The target was a bacterial ferredoxin:thioredoxin reductase.

Target sequence: MPSEKSLELIRKYVDKYLGKTGTFTHPEPEVTEAVVQGLAAHVDTLGKPLCPCRFYPDKQEEITRRTWICPCDDMQQYKYCHCMLFVSEGGLPITEYLPEDHDGRQSYGDVADPSPDKAPRCKRGK

Starting minibinder sequence: NIKFYSMFEIPVEIKGRPEAFMVFITENDIAIVISSHPRIPKKVIEEMRKRGYEPVNSKNKFKKIQ

The two are predicted to dock like this:
């Protein structure tokens, strides 16, 4: 189980980032809590909040890059959250800025950014 | 806040790619599955059933069968 220190850090980060981005948490709060717990567990074991929703052949090697360190590159570039931690008001991940052939568009359709004037200010992907 | 008793990963292969589903067991006989995939694969459902859990009307939740 994650430490109380890491849980507190992740909860504070999530609250701040929701406000910064104008995104919402999952409509089922147990899902949000599970993602928070997964991020906190990775802070405890790896020293960084590696995304809990992906497979990594070597987590220690993965954290040498920032690709999947929350908020991950896809979240910063496309406002798209793989874990459904930072989602639209309707509870689906924002897909508006994803490239047309991205799996997220096929999975969720076109999901508009509820706060396009808030960070990150994204452009439609190539 | 919901208290979680355990967490583990279920590795699967989807279209030739390794994927993982992280599972959290809660105090209320509910298991939460998180993943970047919109659907829970049959293999994950089977693994959850071996542990006594059935899917409910939510992508991410399983309920203990008693």

Nothing was measured at the bench, and all structures and effects on binding were computed predictions.

The first candidate carried I34G, in a binder loop where Ile34 lay against the target's Ala34, Val35, Pro52 and Cys53. When this mutation was introduced, the predicted complex was far weaker, and the starting sequence remained the working design. The binder could no longer be placed reliably on the target. Glycine probably left a hydrophobic patch uncovered and loosened the loop.

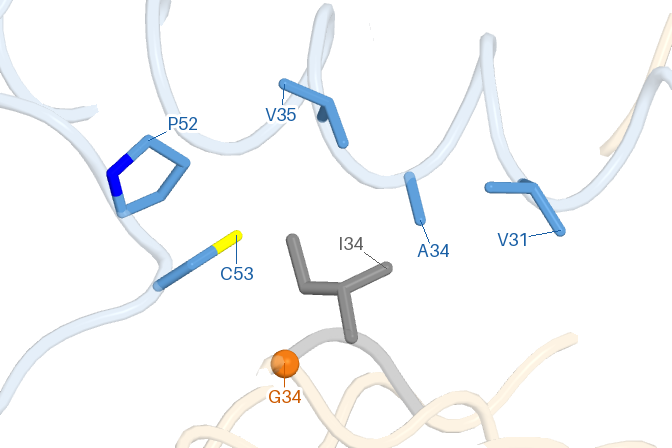
I34G is shown with target Val31, Ala34, Val35, Pro52 and Cys53, with the old side chain in gray, the new residue in orange and the target's residues in blue. The close-ups each come from a single predicted structure, whose polar contacts are dashed; the text follows the consensus of the predictions, so the two can differ.

I34W put tryptophan in place of the same isoleucine, over the same patch. As a variant of the working design, it was predicted to be a far weaker binder and was dropped. Again, no dependable binding arrangement emerged. The poor showing of both the smallest and the largest residue suggested a snug site suited to a medium-sized hydrophobic side chain.

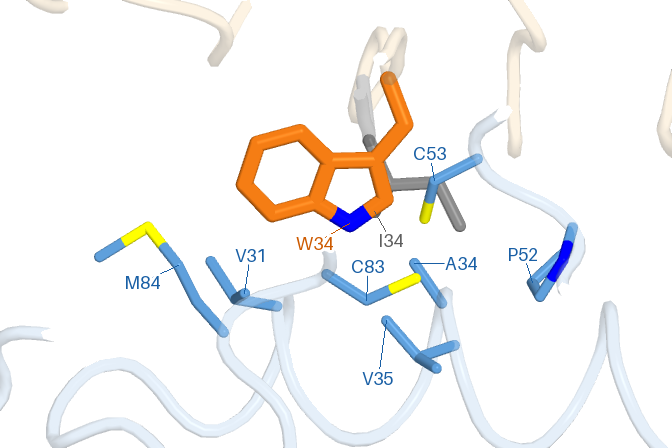
I34W is shown with target residues including Ala34, Val35, Pro52, Cys53 and Met84.

E9Y altered the binder's first strand, where Glu9 formed a salt bridge with target Lys59. With this mutation, the modelled association seemed to hold, and the working design stayed as it was. Tyr9 only grazed target Pro52 and Lys59, while other contacts came and went across the interface. The salt bridge appeared dispensable, at least with tyrosine in its place.

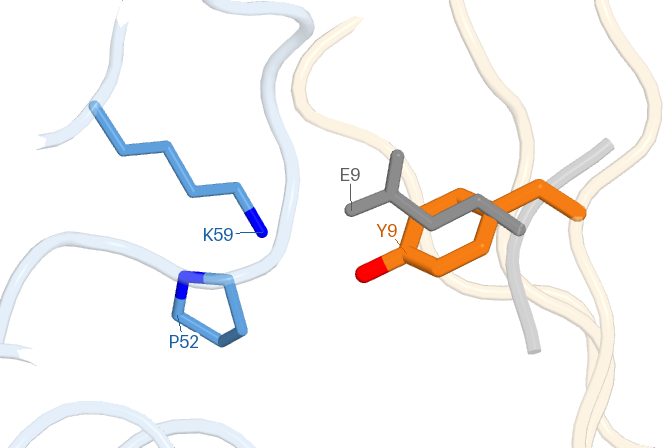
E9Y is shown beside target Pro52 and Lys59.

In the binder's second strand, P18W replaced a proline that rested on target Phe55. Once it was introduced, the complex was about as tight in the prediction, and the mutation was not kept. Trp18 still met Phe55, and binder Pro11 and Ala20 gained contacts with target Phe55 and Arg54, respectively. Lost packing at binder Ile32 and Ile34 may have cancelled any benefit.

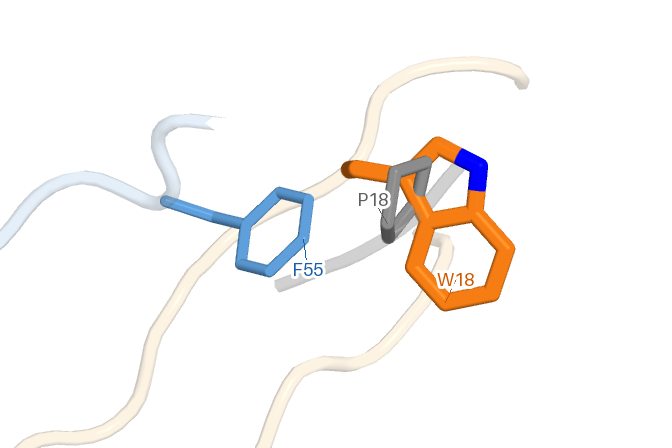
P18W is shown beside target Phe55.

The next candidate, E19I, changed the neighboring binder glutamate, which only brushed target Phe55. This variant was expected to bind more weakly than the working design and was set aside. Ile19 had no lasting contact with the target. The shifts elsewhere resembled those seen without penalty in P18W, so the contacts did not readily explain the decline.

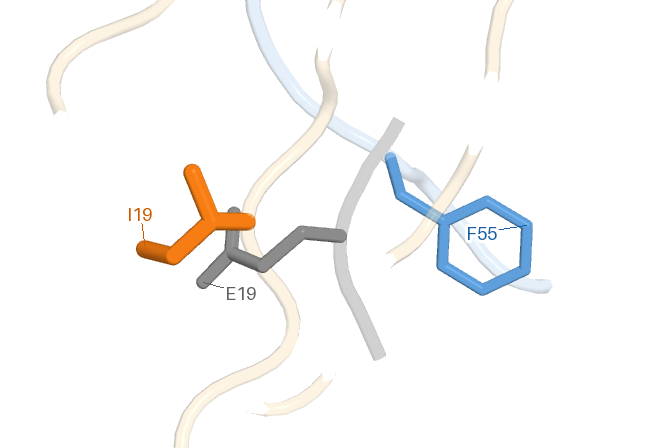
E19I is shown with target Phe55.

E19Y exchanged that same glutamate, at the fringe of target Phe55, for tyrosine. The computed association seemed to hold steady, and Glu19 was retained. Tyr19 kept the glancing contact, and nothing else changed. Because tyrosine also removed the negative charge, isoleucine's penalty more likely came from its branched shape than from its neutrality.

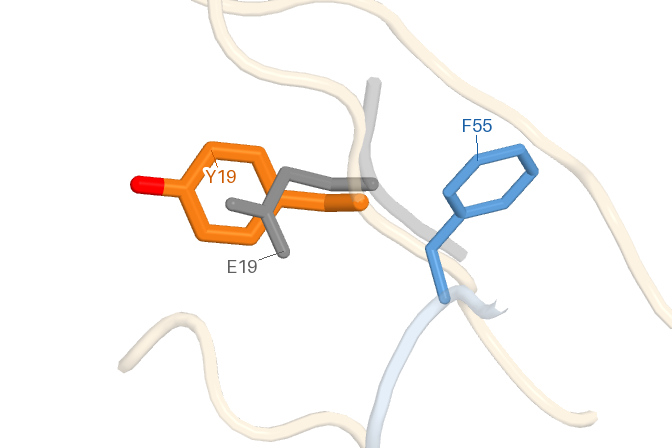
E19Y is shown with target Phe55.

N60H fell in a binder loop where Asn60 leaned on target Val31. When histidine was introduced, the predicted complex was tighter, and this candidate became the working design. His60 touched the same valine and gained no new partner. Its flat ring may have covered the valine better than the smaller amide did, although the contacts alone could not establish that.

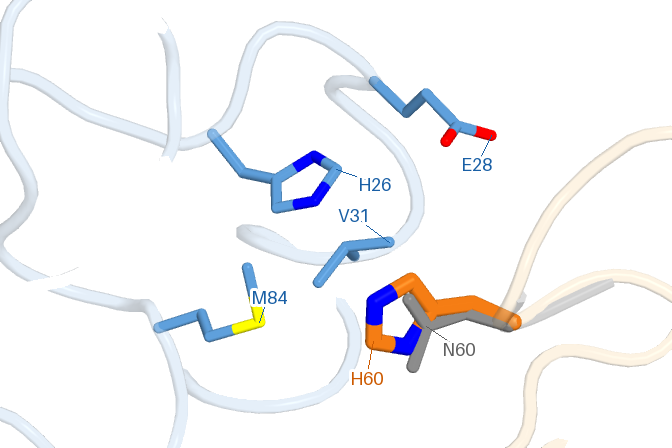
N60H is shown among target His26, Glu28, Val31 and Met84.

On that background, E9D shortened the binder glutamate that paired with target Lys59. The variant was a weaker binder by prediction and was discarded. Asp9 made no persistent target contact, and binder Arg17 now sat near target Arg54, bringing positive charges together. Aspartate was probably too short to reach the lysine. Since E9Y had given up the salt bridge harmlessly, the cost may have come from having no substitute contact, or from the new repulsion.

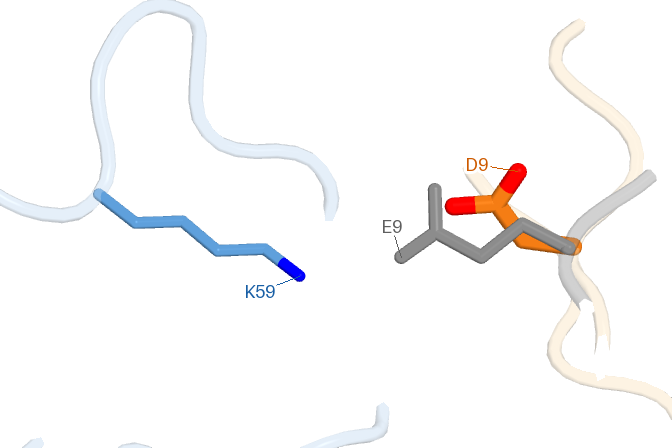
E9D is shown with target Lys59.

K59R concerned the binder's own Lys59, a loop residue with no regular partner on the target. With arginine there, the modelled association seemed to improve, and the mutation joined N60H in the working design. Arg59 only skimmed target Leu92, but the neighboring contacts rearranged. Binder His60 took over from Ser58 in hydrogen bonding to target Glu28, and binder Lys61 lost its packing against target Glu28 and Glu30. The benefit may therefore have been indirect, arising from how the loop settled.

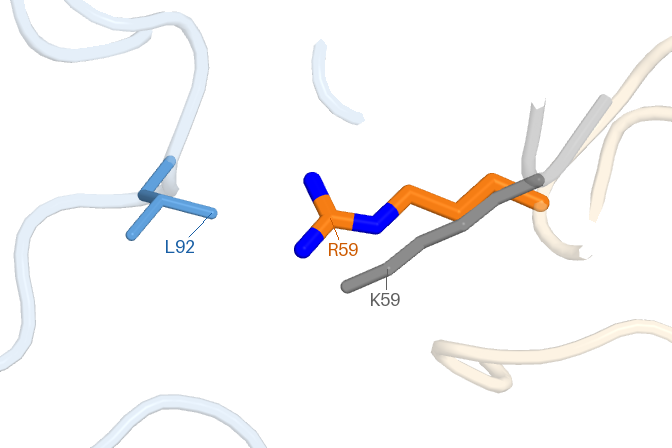
K59R is shown with target Leu92.

P38Y replaced a binder loop proline that sat against target Ser107 and Tyr108. When it was introduced, the computed complex was weaker, so proline stayed. Tyr38 touched the same residues, leaving no obvious explanation in the contacts. Proline restricts the backbone, and it may have held this loop in a shape that suited the target.

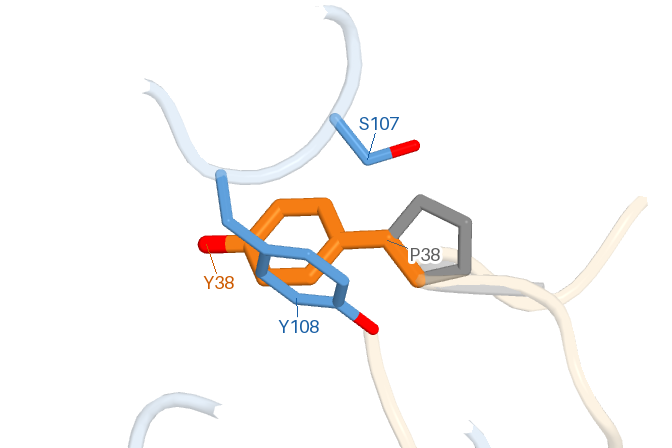
P38Y is shown beside target Ser107 and Tyr108.

F24L trimmed a side chain in the binder's second strand that covered Ala34, Gln37 and Gly38 on a target helix. This candidate was predicted to bind about as effectively as the working design and was not adopted. Leu24 retained target Ala34 and Gln37, while binder Met22 picked up the contact with Gly38. A smaller hydrophobic residue apparently sufficed, perhaps because its neighbor filled in.

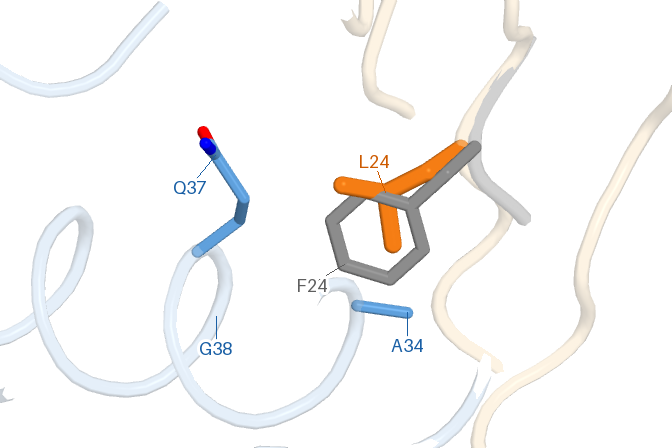
F24L is shown with target Ala34, Gln37 and Gly38.

F24Y instead added a hydroxyl to the ring lying on that helix. Here the association seemed to hold in the prediction, and phenylalanine remained. Tyr24 met target Ala34 and Gln37 but not Gly38. Binder Met7 also lost target Ala41, and binder Glu9 lost its salt bridge, a further sign that this charge pair was not essential.

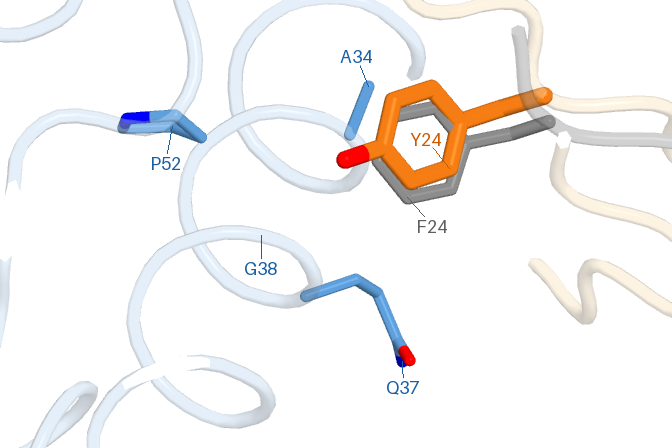
F24Y is shown with target Ala34, Gln37, Gly38 and Pro52.

F4Y made the same chemical change in a loop near the binder's N-terminus, where Phe4 contacted target Glu33, Ala34 and Gln37. With the hydroxyl introduced, the predicted complex was essentially no tighter or weaker, and the mutation was left out. Tyr4 preserved the packing and added hydrogen bonds to the backbone of target Glu30 and Ala34. These bonds may only have repaid the cost of taking polar groups out of water.

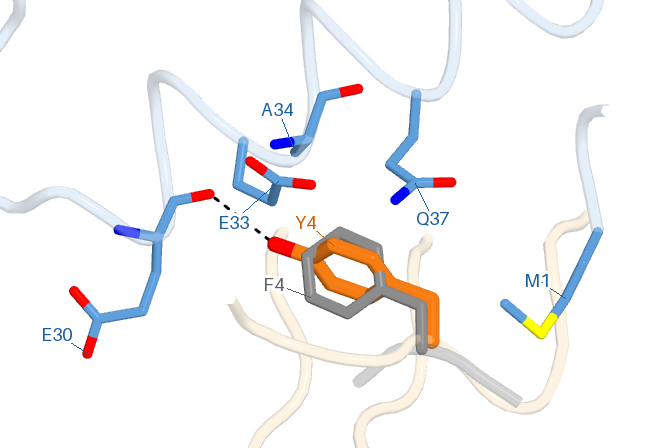
F4Y is shown with target Met1, Glu30, Glu33, Ala34 and Gln37.

P11I changed a proline in the binder's first strand that had no consistent contact with the target. This variant was predicted to be a far stronger binder and became the working design. Ile11 pressed against target Phe55. Binder Met22 gained target His42, binder Phe24 gained target Met1, and binder Ser36 traded its backbone hydrogen bond with target Cys53 for one with Tyr108.

Isoleucine offers a hydrophobic surface to an aromatic ring and also fits a strand better than proline does. Both properties may have mattered, because Pro11 itself had reached Phe55 in earlier candidates with no overall gain.

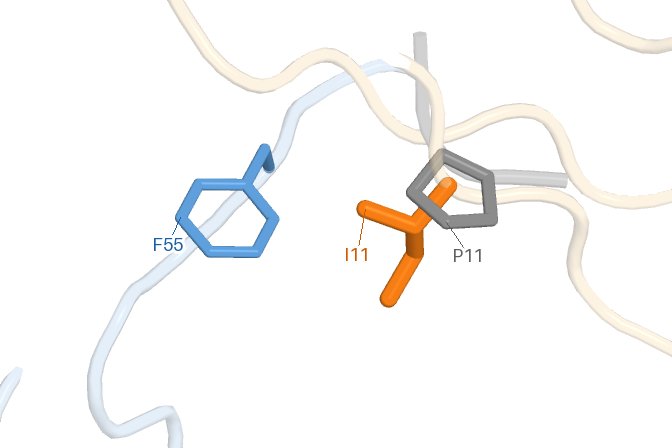
P11I is shown beside target Phe55.

Y5K, also in the binder's first strand, replaced a tyrosine in faint contact with target Met1. With lysine there, the computed association seemed unchanged, and the working design kept tyrosine. Lys5 was just as marginal a partner for that methionine, and binder Phe24 lost its contact with it. The target's N-terminus probably contributed little.

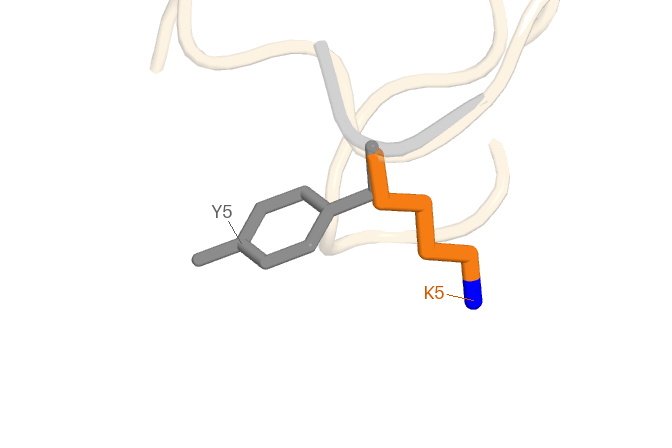
Y5K is shown with no target residue near enough to be drawn.

I2P altered the binder's N-terminal loop, where Ile2 lay along target Pro29, Glu30 and Glu33. When proline was introduced, the modelled complex was about equally tight, and the mutation was not carried forward. Pro2 kept the contacts with the glutamates but lost target Pro29, suggesting that a compact nonpolar residue was enough here.

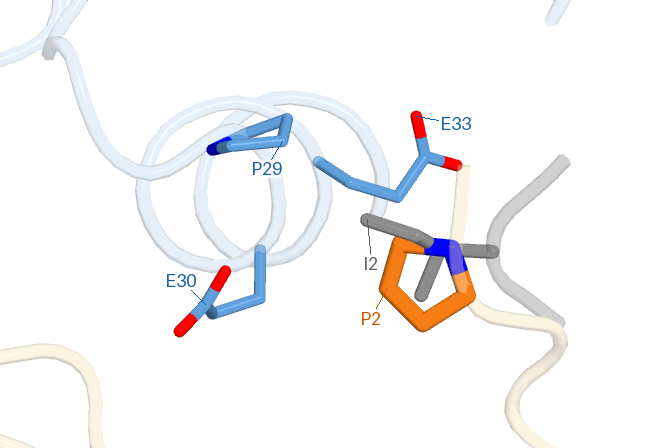
I2P is shown with target Pro29, Glu30 and Glu33.

The best design overall combined N60H, K59R and P11I. It was predicted to bind far better than the starting minibinder, and its interface was modelled with confidence.

Final sequence: NIKFYSMFEIIVEIKGRPEAFMVFITENDIAIVISSHPRIPKKVIEEMRKRGYEPVNSRHKFKKIQ

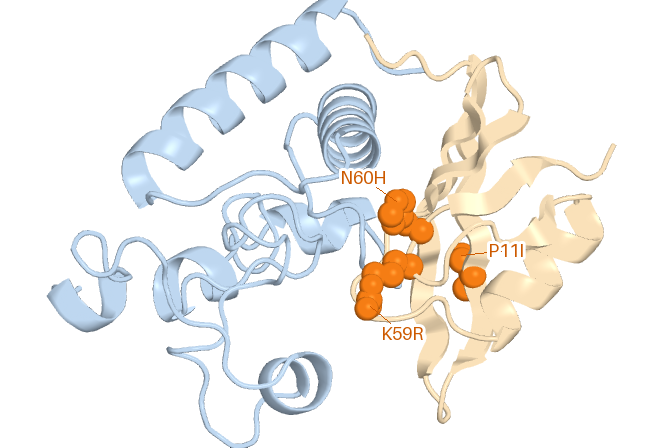
The whole final complex is shown with the target in pale blue, the binder in pale orange and the side chains changed by P11I, K59R and N60H as orange spheres.

Taken together, the predictions favored a binder with well-fitted hydrophobic side chains. They favored isoleucine at binder position 34, against target Ala34, Val35, Pro52 and Cys53, and at position 11, where it joined binder Pro18 and Ala20 around target Phe55. Proline was preferred to tyrosine at binder position 38, beside target Ser107 and Tyr108. Near target Glu28 and Val31, the preference was for histidine at binder position 60, able both to pack and to hydrogen bond, with arginine next to it at 59.

Along the target helix from Pro29 to Gly38, the predictions were more permissive, accepting isoleucine or proline at binder position 2, phenylalanine or tyrosine at 4, and phenylalanine, leucine or tyrosine at 24. Extra bulk at binder position 18 and extra hydrogen bonds at 4 brought no expected gain. The binder residues to avoid, by these predictions, were aspartate at 9, isoleucine at 19, tyrosine at 38 and, above all, glycine or tryptophan at 34.